# Editing a nanobody against a DUF2267 domain-containing protein

The target is a DUF2267 domain-containing protein from Actinomycetota: MGVDPSVNTRLYPYLTSLGDKVVAACPGRTADVIAHAIRGALGLPSPDIADLSAAESIVHMIAEQFVIDVHGVTEEQFASLKNHFDEPQIVAMLFRMALTDGLGKLEKVA

The starting nanobody, numbered sequentially along its chain, is: QVQLVESGGGLVQAEGSLRLSCLVSGDPGQILIEGWYRQAPGKQREFVARIFAQGGINYADSVRGRFTISKDNSKKTLYLQMGSLQPEDTAVYYCRLSARRTYWGQGTQVTVSS

All structures and changes in binding described here are computed predictions, not measurements.

## Step 1: F52Y

F52Y, in the binder's CDR2, is predicted to diminish binding greatly. F52 rests against the target's M61. Tyrosine adds only a hydroxyl, yet the model can no longer place the binder reliably, and the contacts do not explain why.

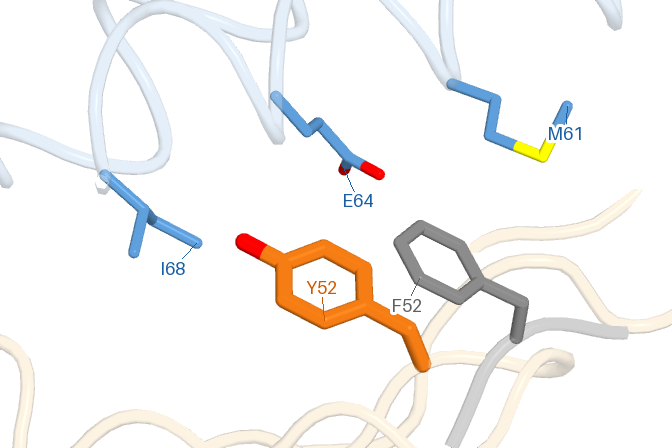
F52Y beside the target's M61, E64 and I68, with the old side chain gray, the new one orange and target residues blue. These views use one predicted model apiece and draw its polar contacts as dashes; the text counts only contacts that most of the models share.

## Step 2: R100F and T102G

R100F with T102G, both in CDR3, is far inferior by the score. R100 forms a salt bridge with the target's D48 and backbone hydrogen bonds with H36 and I49, while T102 lies against target G40. The variant has no dependable pose, perhaps through lost charge or a looser loop.

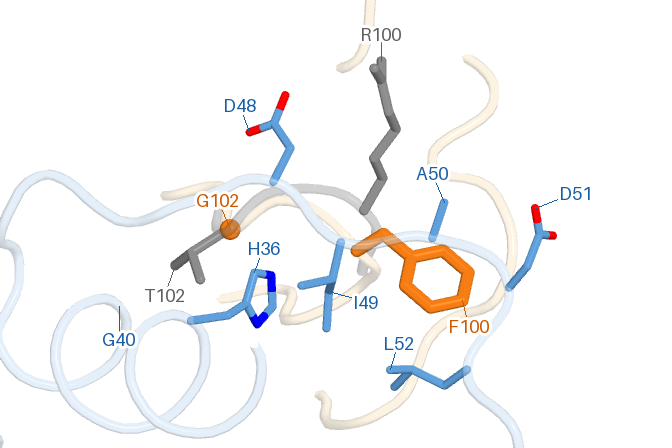
R100F and T102G, overlaid on the earlier pose, near target H36, G40, D48 and I49.

## Step 3: I33S and S98T

With I33S in CDR1 and S98T in CDR3, the nanobody is much less likely to bind, by the model. I33 leans on the target's E64, and S98 only grazes target H36, H60 and E64. The new complex is uncertain, and this step alone cannot separate the edits.

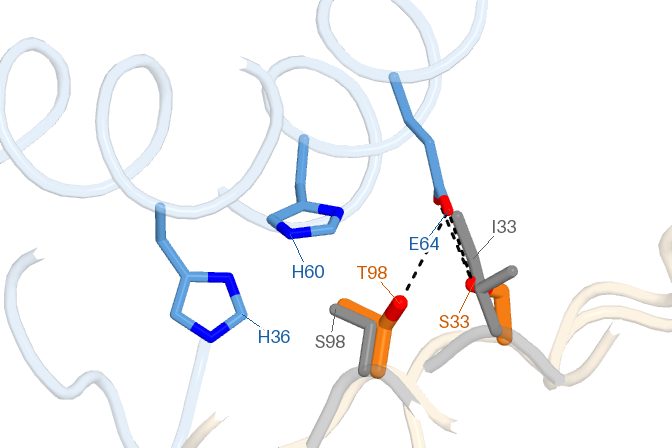
I33S and S98T with target H36, H60 and E64.

## Step 4: R50V and R96G

R50V with R96G is expected to reduce affinity sharply. R50, in CDR2, hydrogen-bonds to the target's Q65 and E64 backbone. R96, in CDR3, touches target A41 and pairs with E64. Neither replacement can supply those polar side-chain contacts, which may be why no convincing pose emerges.

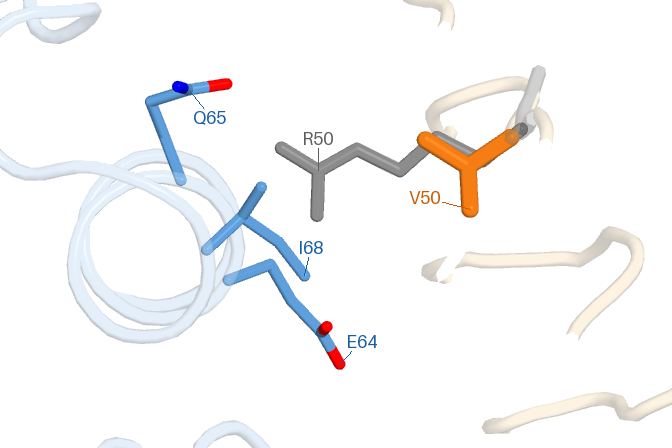
R50V, overlaid on the earlier pose, near target E64, Q65 and I68.

## Step 5: L32W and R100Y

The pair L32W and R100Y is predicted to diminish binding severely. L32, in CDR1, nestles against the target's L52 and H60, where tryptophan may be too large. Tyrosine at 100 also forfeits the salt bridge to target D48. With the pose unresolved, either edit could be responsible.

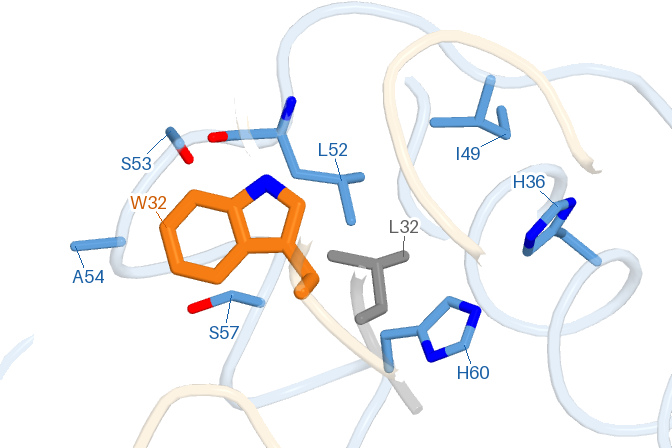
L32W among target H36, I49, L52, S57 and H60.

## Step 6: R96Y and S98Y

R96Y with S98Y is far inferior by the score. The binder gives up R96's charge pairing with target E64 and puts a ring where a small serine skirts target H36 and H60. Crowding or lost charge could account for the unreliable placement.

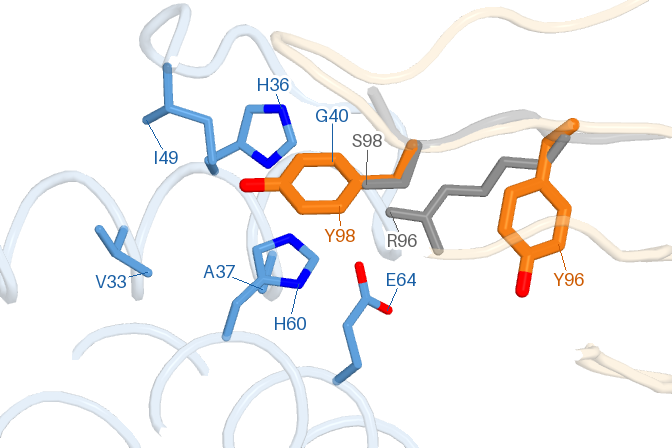
R96Y and S98Y, overlaid on the earlier pose, near target H36, A37, H60 and E64.

## Step 7: P28V and E34Q

P28V with E34Q, both in CDR1, is expected to reduce affinity greatly. Neither original residue holds a steady contact with the target, so contacts cannot explain why the pose becomes uncertain. An effect on the loop's own shape is possible.

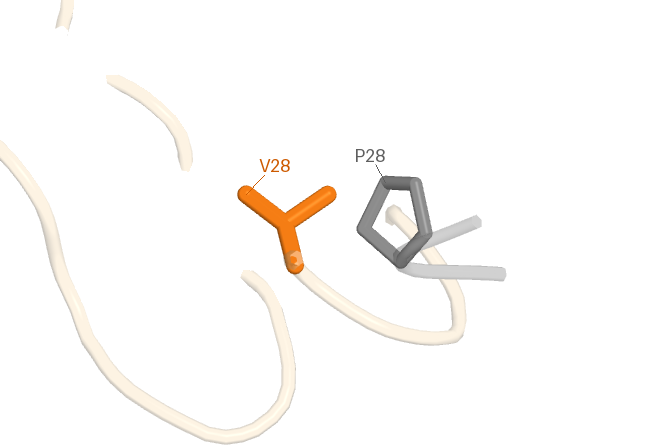
P28V, with no target residue near enough to draw.

## Step 8: S98L

S98L alone makes the nanobody much less likely to bind, by the model, and leaves it without a trustworthy pose. Serine only brushes the target's H36, H60 and E64, but light contact need not mean spare room. This polar spot seems unsuited to a larger, greasy side chain.

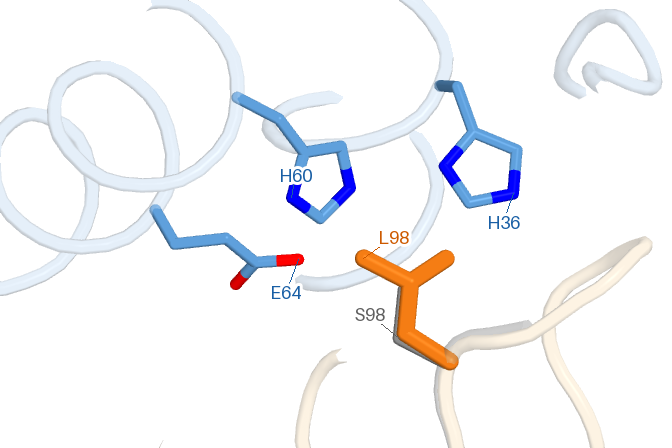
S98L, overlaid on the earlier pose, near target H36, H60 and E64.

## Step 9: R50Y and F52I

R50Y with F52I is predicted to diminish binding drastically. The edits replace the arginine that bonds to target E64 and Q65 and the ring that covers target M61. Reshaping both may spoil the fit of CDR2, though the model offers no reliable complex to inspect.

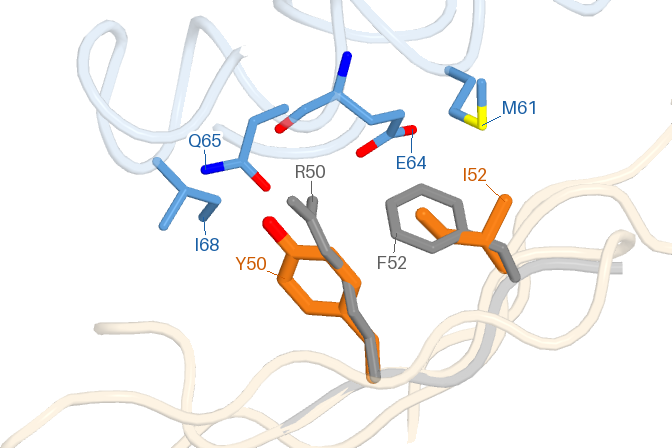
R50Y and F52I, overlaid on the earlier pose, near target M61, E64, Q65 and I68.

## Step 10: S98R and R100I

S98R with R100I is far inferior by the score, and its placement is doubtful. Binder position 98 again grows, while position 100 loses the charge facing target D48. The large loss from S98L suggests that bulk at 98 could be enough.

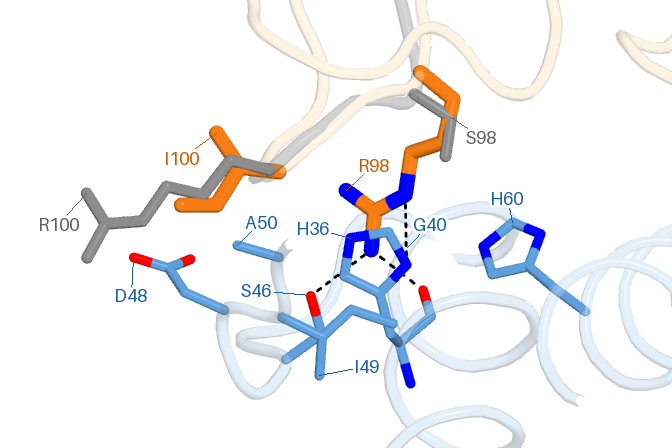
S98R and R100I near target H36, D48, I49 and H60.

## Step 11: I33S

I33S alone is expected to enhance affinity and is carried forward as the best design so far. Isoleucine merely touches the target's E64, whereas serine hydrogen-bonds to it, a plausibly better match for a carboxylate. Binder S98 also bonds to E64, F52 gains contact with it, and Q30 meets target L52, although R100 loses its salt bridge to target D48. In hindsight, S98T looks responsible for the loss in step 3.

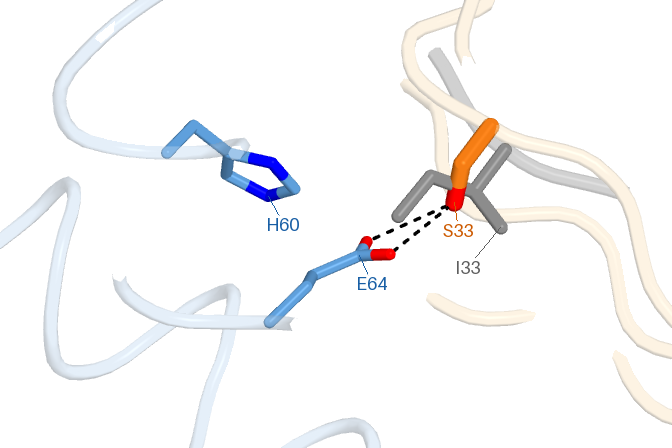
I33S beside target H60 and E64.

## Step 12: S98V and A99G

Adding S98V and A99G to the best design so far is predicted to diminish binding greatly, with no settled pose. Valine cannot keep S98's hydrogen bond to target E64. Glycine could retain A99's backbone bond to target H36, but may make CDR3 too flexible.

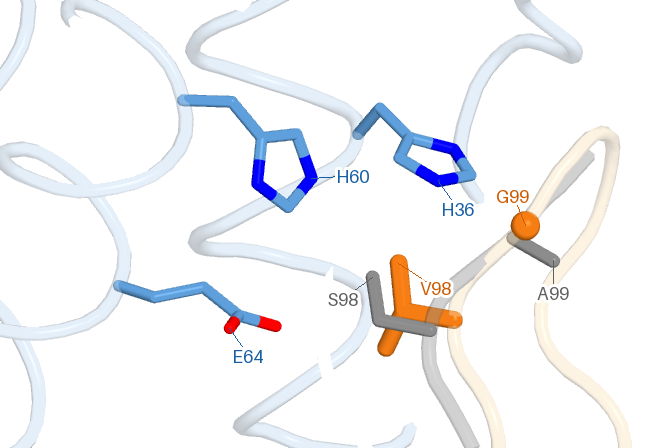
S98V and A99G with target H36, H60 and E64.

## Step 13: F52Y and G56F

F52Y with G56F, both in CDR2, is superior by the score, and both edits are kept. Y52 preserves the contacts with target M61 and E64. Where glycine had no steady contact, F56 lays a ring against target M61, E76 and Q77. Binder N58 now touches target Q65 and bonds to Q77 and the G72 backbone. Meanwhile, binder R50 and S98 lose hydrogen bonds to E64, and R96 leaves target A41.

The added surface at 56 is a plausible source of the gain, but G56F is never tried alone. Given step 1, the effect of F52Y appears to depend on its surroundings, which now include S33 and F56.

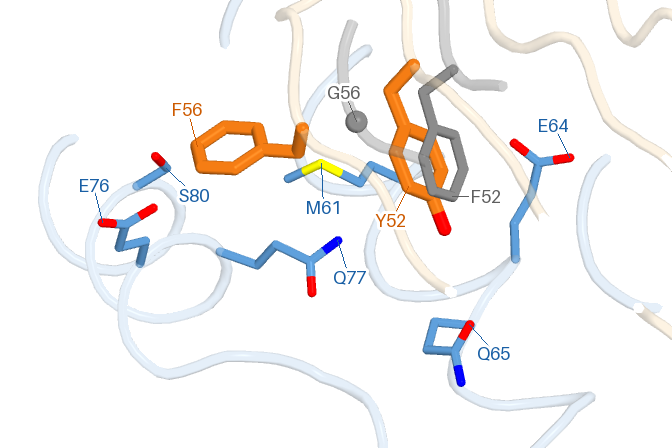
F52Y and G56F against target M61, E64, Q65, E76 and Q77.

## Step 14: R50T and N58Y

R50T with N58Y is predicted to boost binding, giving a new best design so far. T50 gives up arginine's bond to target Q65 and only skims E64 and I68. Y58 trades asparagine's hydrogen bonds for one to target D69 and spreads across Q65, I68, D69 and G72. Binder Y52 now lies against Q65 and bonds to its side chain and backbone, while Q30 loses a bond to the target's D51 backbone. Shortening residue 50 may make room for both tyrosines, though neither edit is isolated.

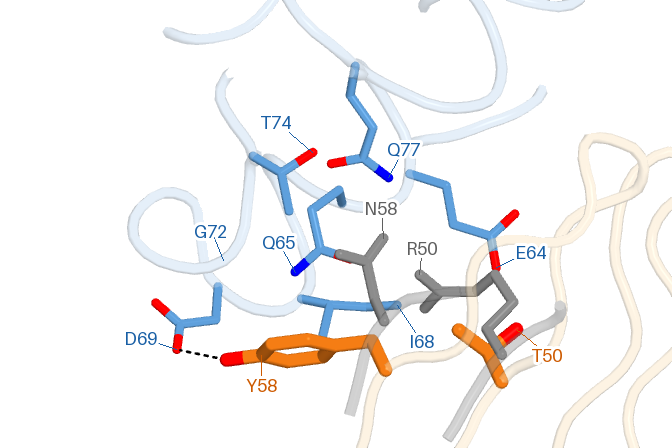
R50T and N58Y near target E64, Q65, I68, D69 and G72.

## Step 15: L32A and Y58R

L32A with Y58R is expected to reduce affinity, so neither is kept. A32 still reaches target H60 but loses I49 and L52. R58 forms a salt bridge with target D69 but lacks tyrosine's broad contact. Binder Y52 also loses its bonds to target Q65, and F56 slips off E76. The salt bridge and a new bond from binder S98 to target H36 apparently cannot repay those losses.

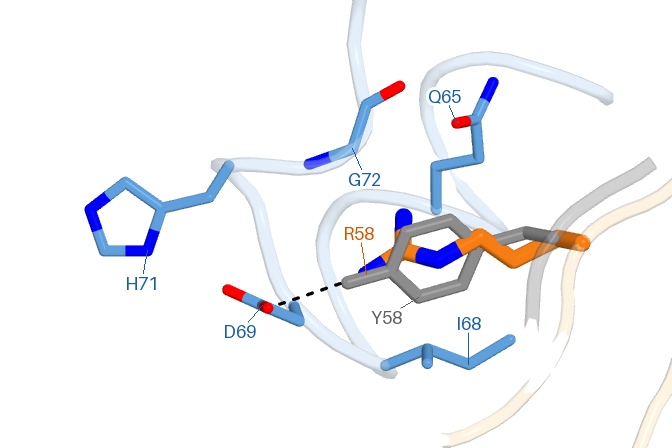
Y58R near target Q65, I68, D69 and G72.

## Step 16: F56Y

F56Y is about level with the best design so far by the score, and F56 stays. Tyrosine keeps the contacts with target M61 and Q77, drops E76 and gains no hydrogen bond. The shared ring seems to be what counts.

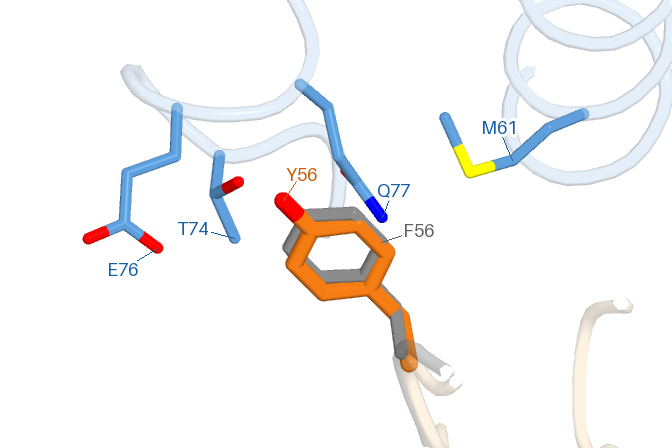
F56Y beside target M61, E76 and Q77.

## Step 17: S33L and A99V

With S33L and A99V, the nanobody is far less likely to bind, by the model, and its pose is uncertain. Leucine removes S33's hydrogen bond to target E64, echoing the less favored isoleucine. Valine may also crowd the place where A99's backbone bonds to target H36.

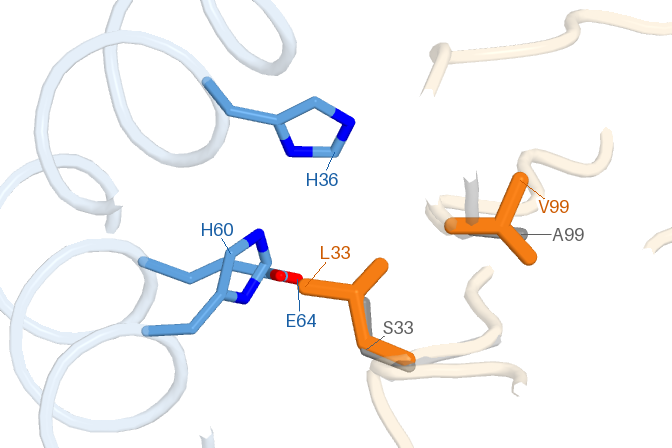
S33L and A99V, overlaid on the earlier pose, near target H36, H60 and E64.

## Step 18: R101S

R101S, in CDR3, leaves predicted binding essentially unchanged and is not adopted. Serine replaces arginine's packing and salt bridge at target D48 with a hydrogen bond, suggesting that this charge is dispensable.

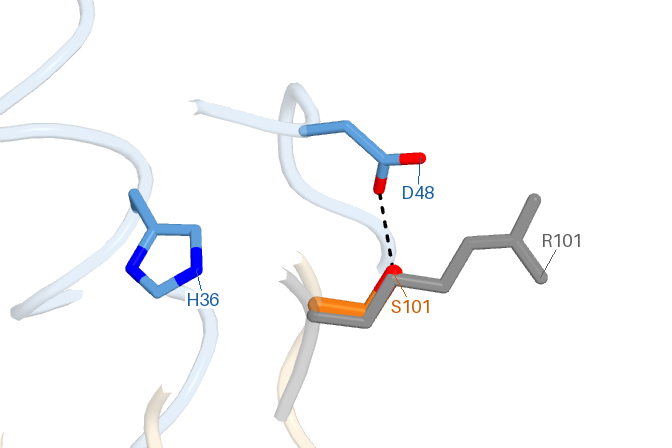
R101S with target H36 and D48.

## The final design

The overall best comes from step 14 and carries I33S, R50T, F52Y, G56F and N58Y. It has a confidently modelled interface and is far superior to the start by the score.

Its sequence is: QVQLVESGGGLVQAEGSLRLSCLVSGDPGQILSEGWYRQAPGKQREFVATIYAQGFIYYADSVRGRFTISKDNSKKTLYLQMGSLQPEDTAVYYCRLSARRTYWGQGTQVTVSS

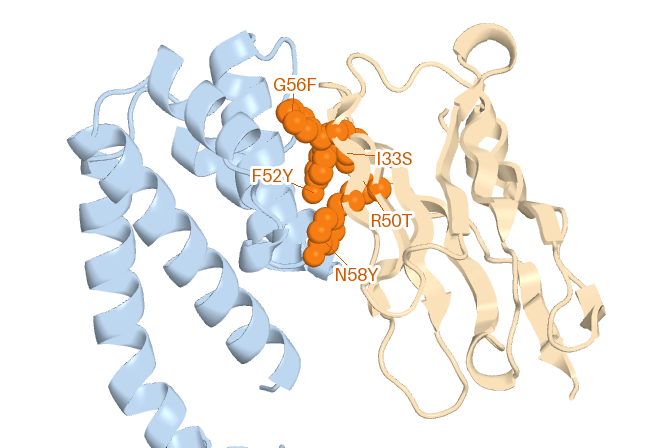
The whole final complex, with the target pale blue, the binder pale orange and the changed side chains as orange spheres.

## What this target wants from a binder

The predictions favor aromatic CDR2 residues spread over the target's surface from M61 to Q77. Binder Y52 and Y58 combine ring contact with hydrogen bonds to target Q65 and D69, in company with a short threonine at 50. Phenylalanine and tyrosine serve about equally at 56, and framework F47 covers target I68.

Around target E64, the model favors polar partners: serine at binder position 33, with R96 supplying a salt bridge. It also favors keeping the small S98, which ends up bonded to target H60. Binder L32 provides hydrophobic contact with target I49, L52 and H60, while the backbone of A99 and R100 holds CDR3 against target H36 and I49. At 101, either arginine or serine can meet target D48.

The predictions argue most clearly against enlarging position 98, even to threonine, and against a branched hydrophobic residue at 33. Variants altering P28, L32, E34, R96, A99, R100 or T102 also fare worse, but only in paired edits, so the case for preserving each one is less certain.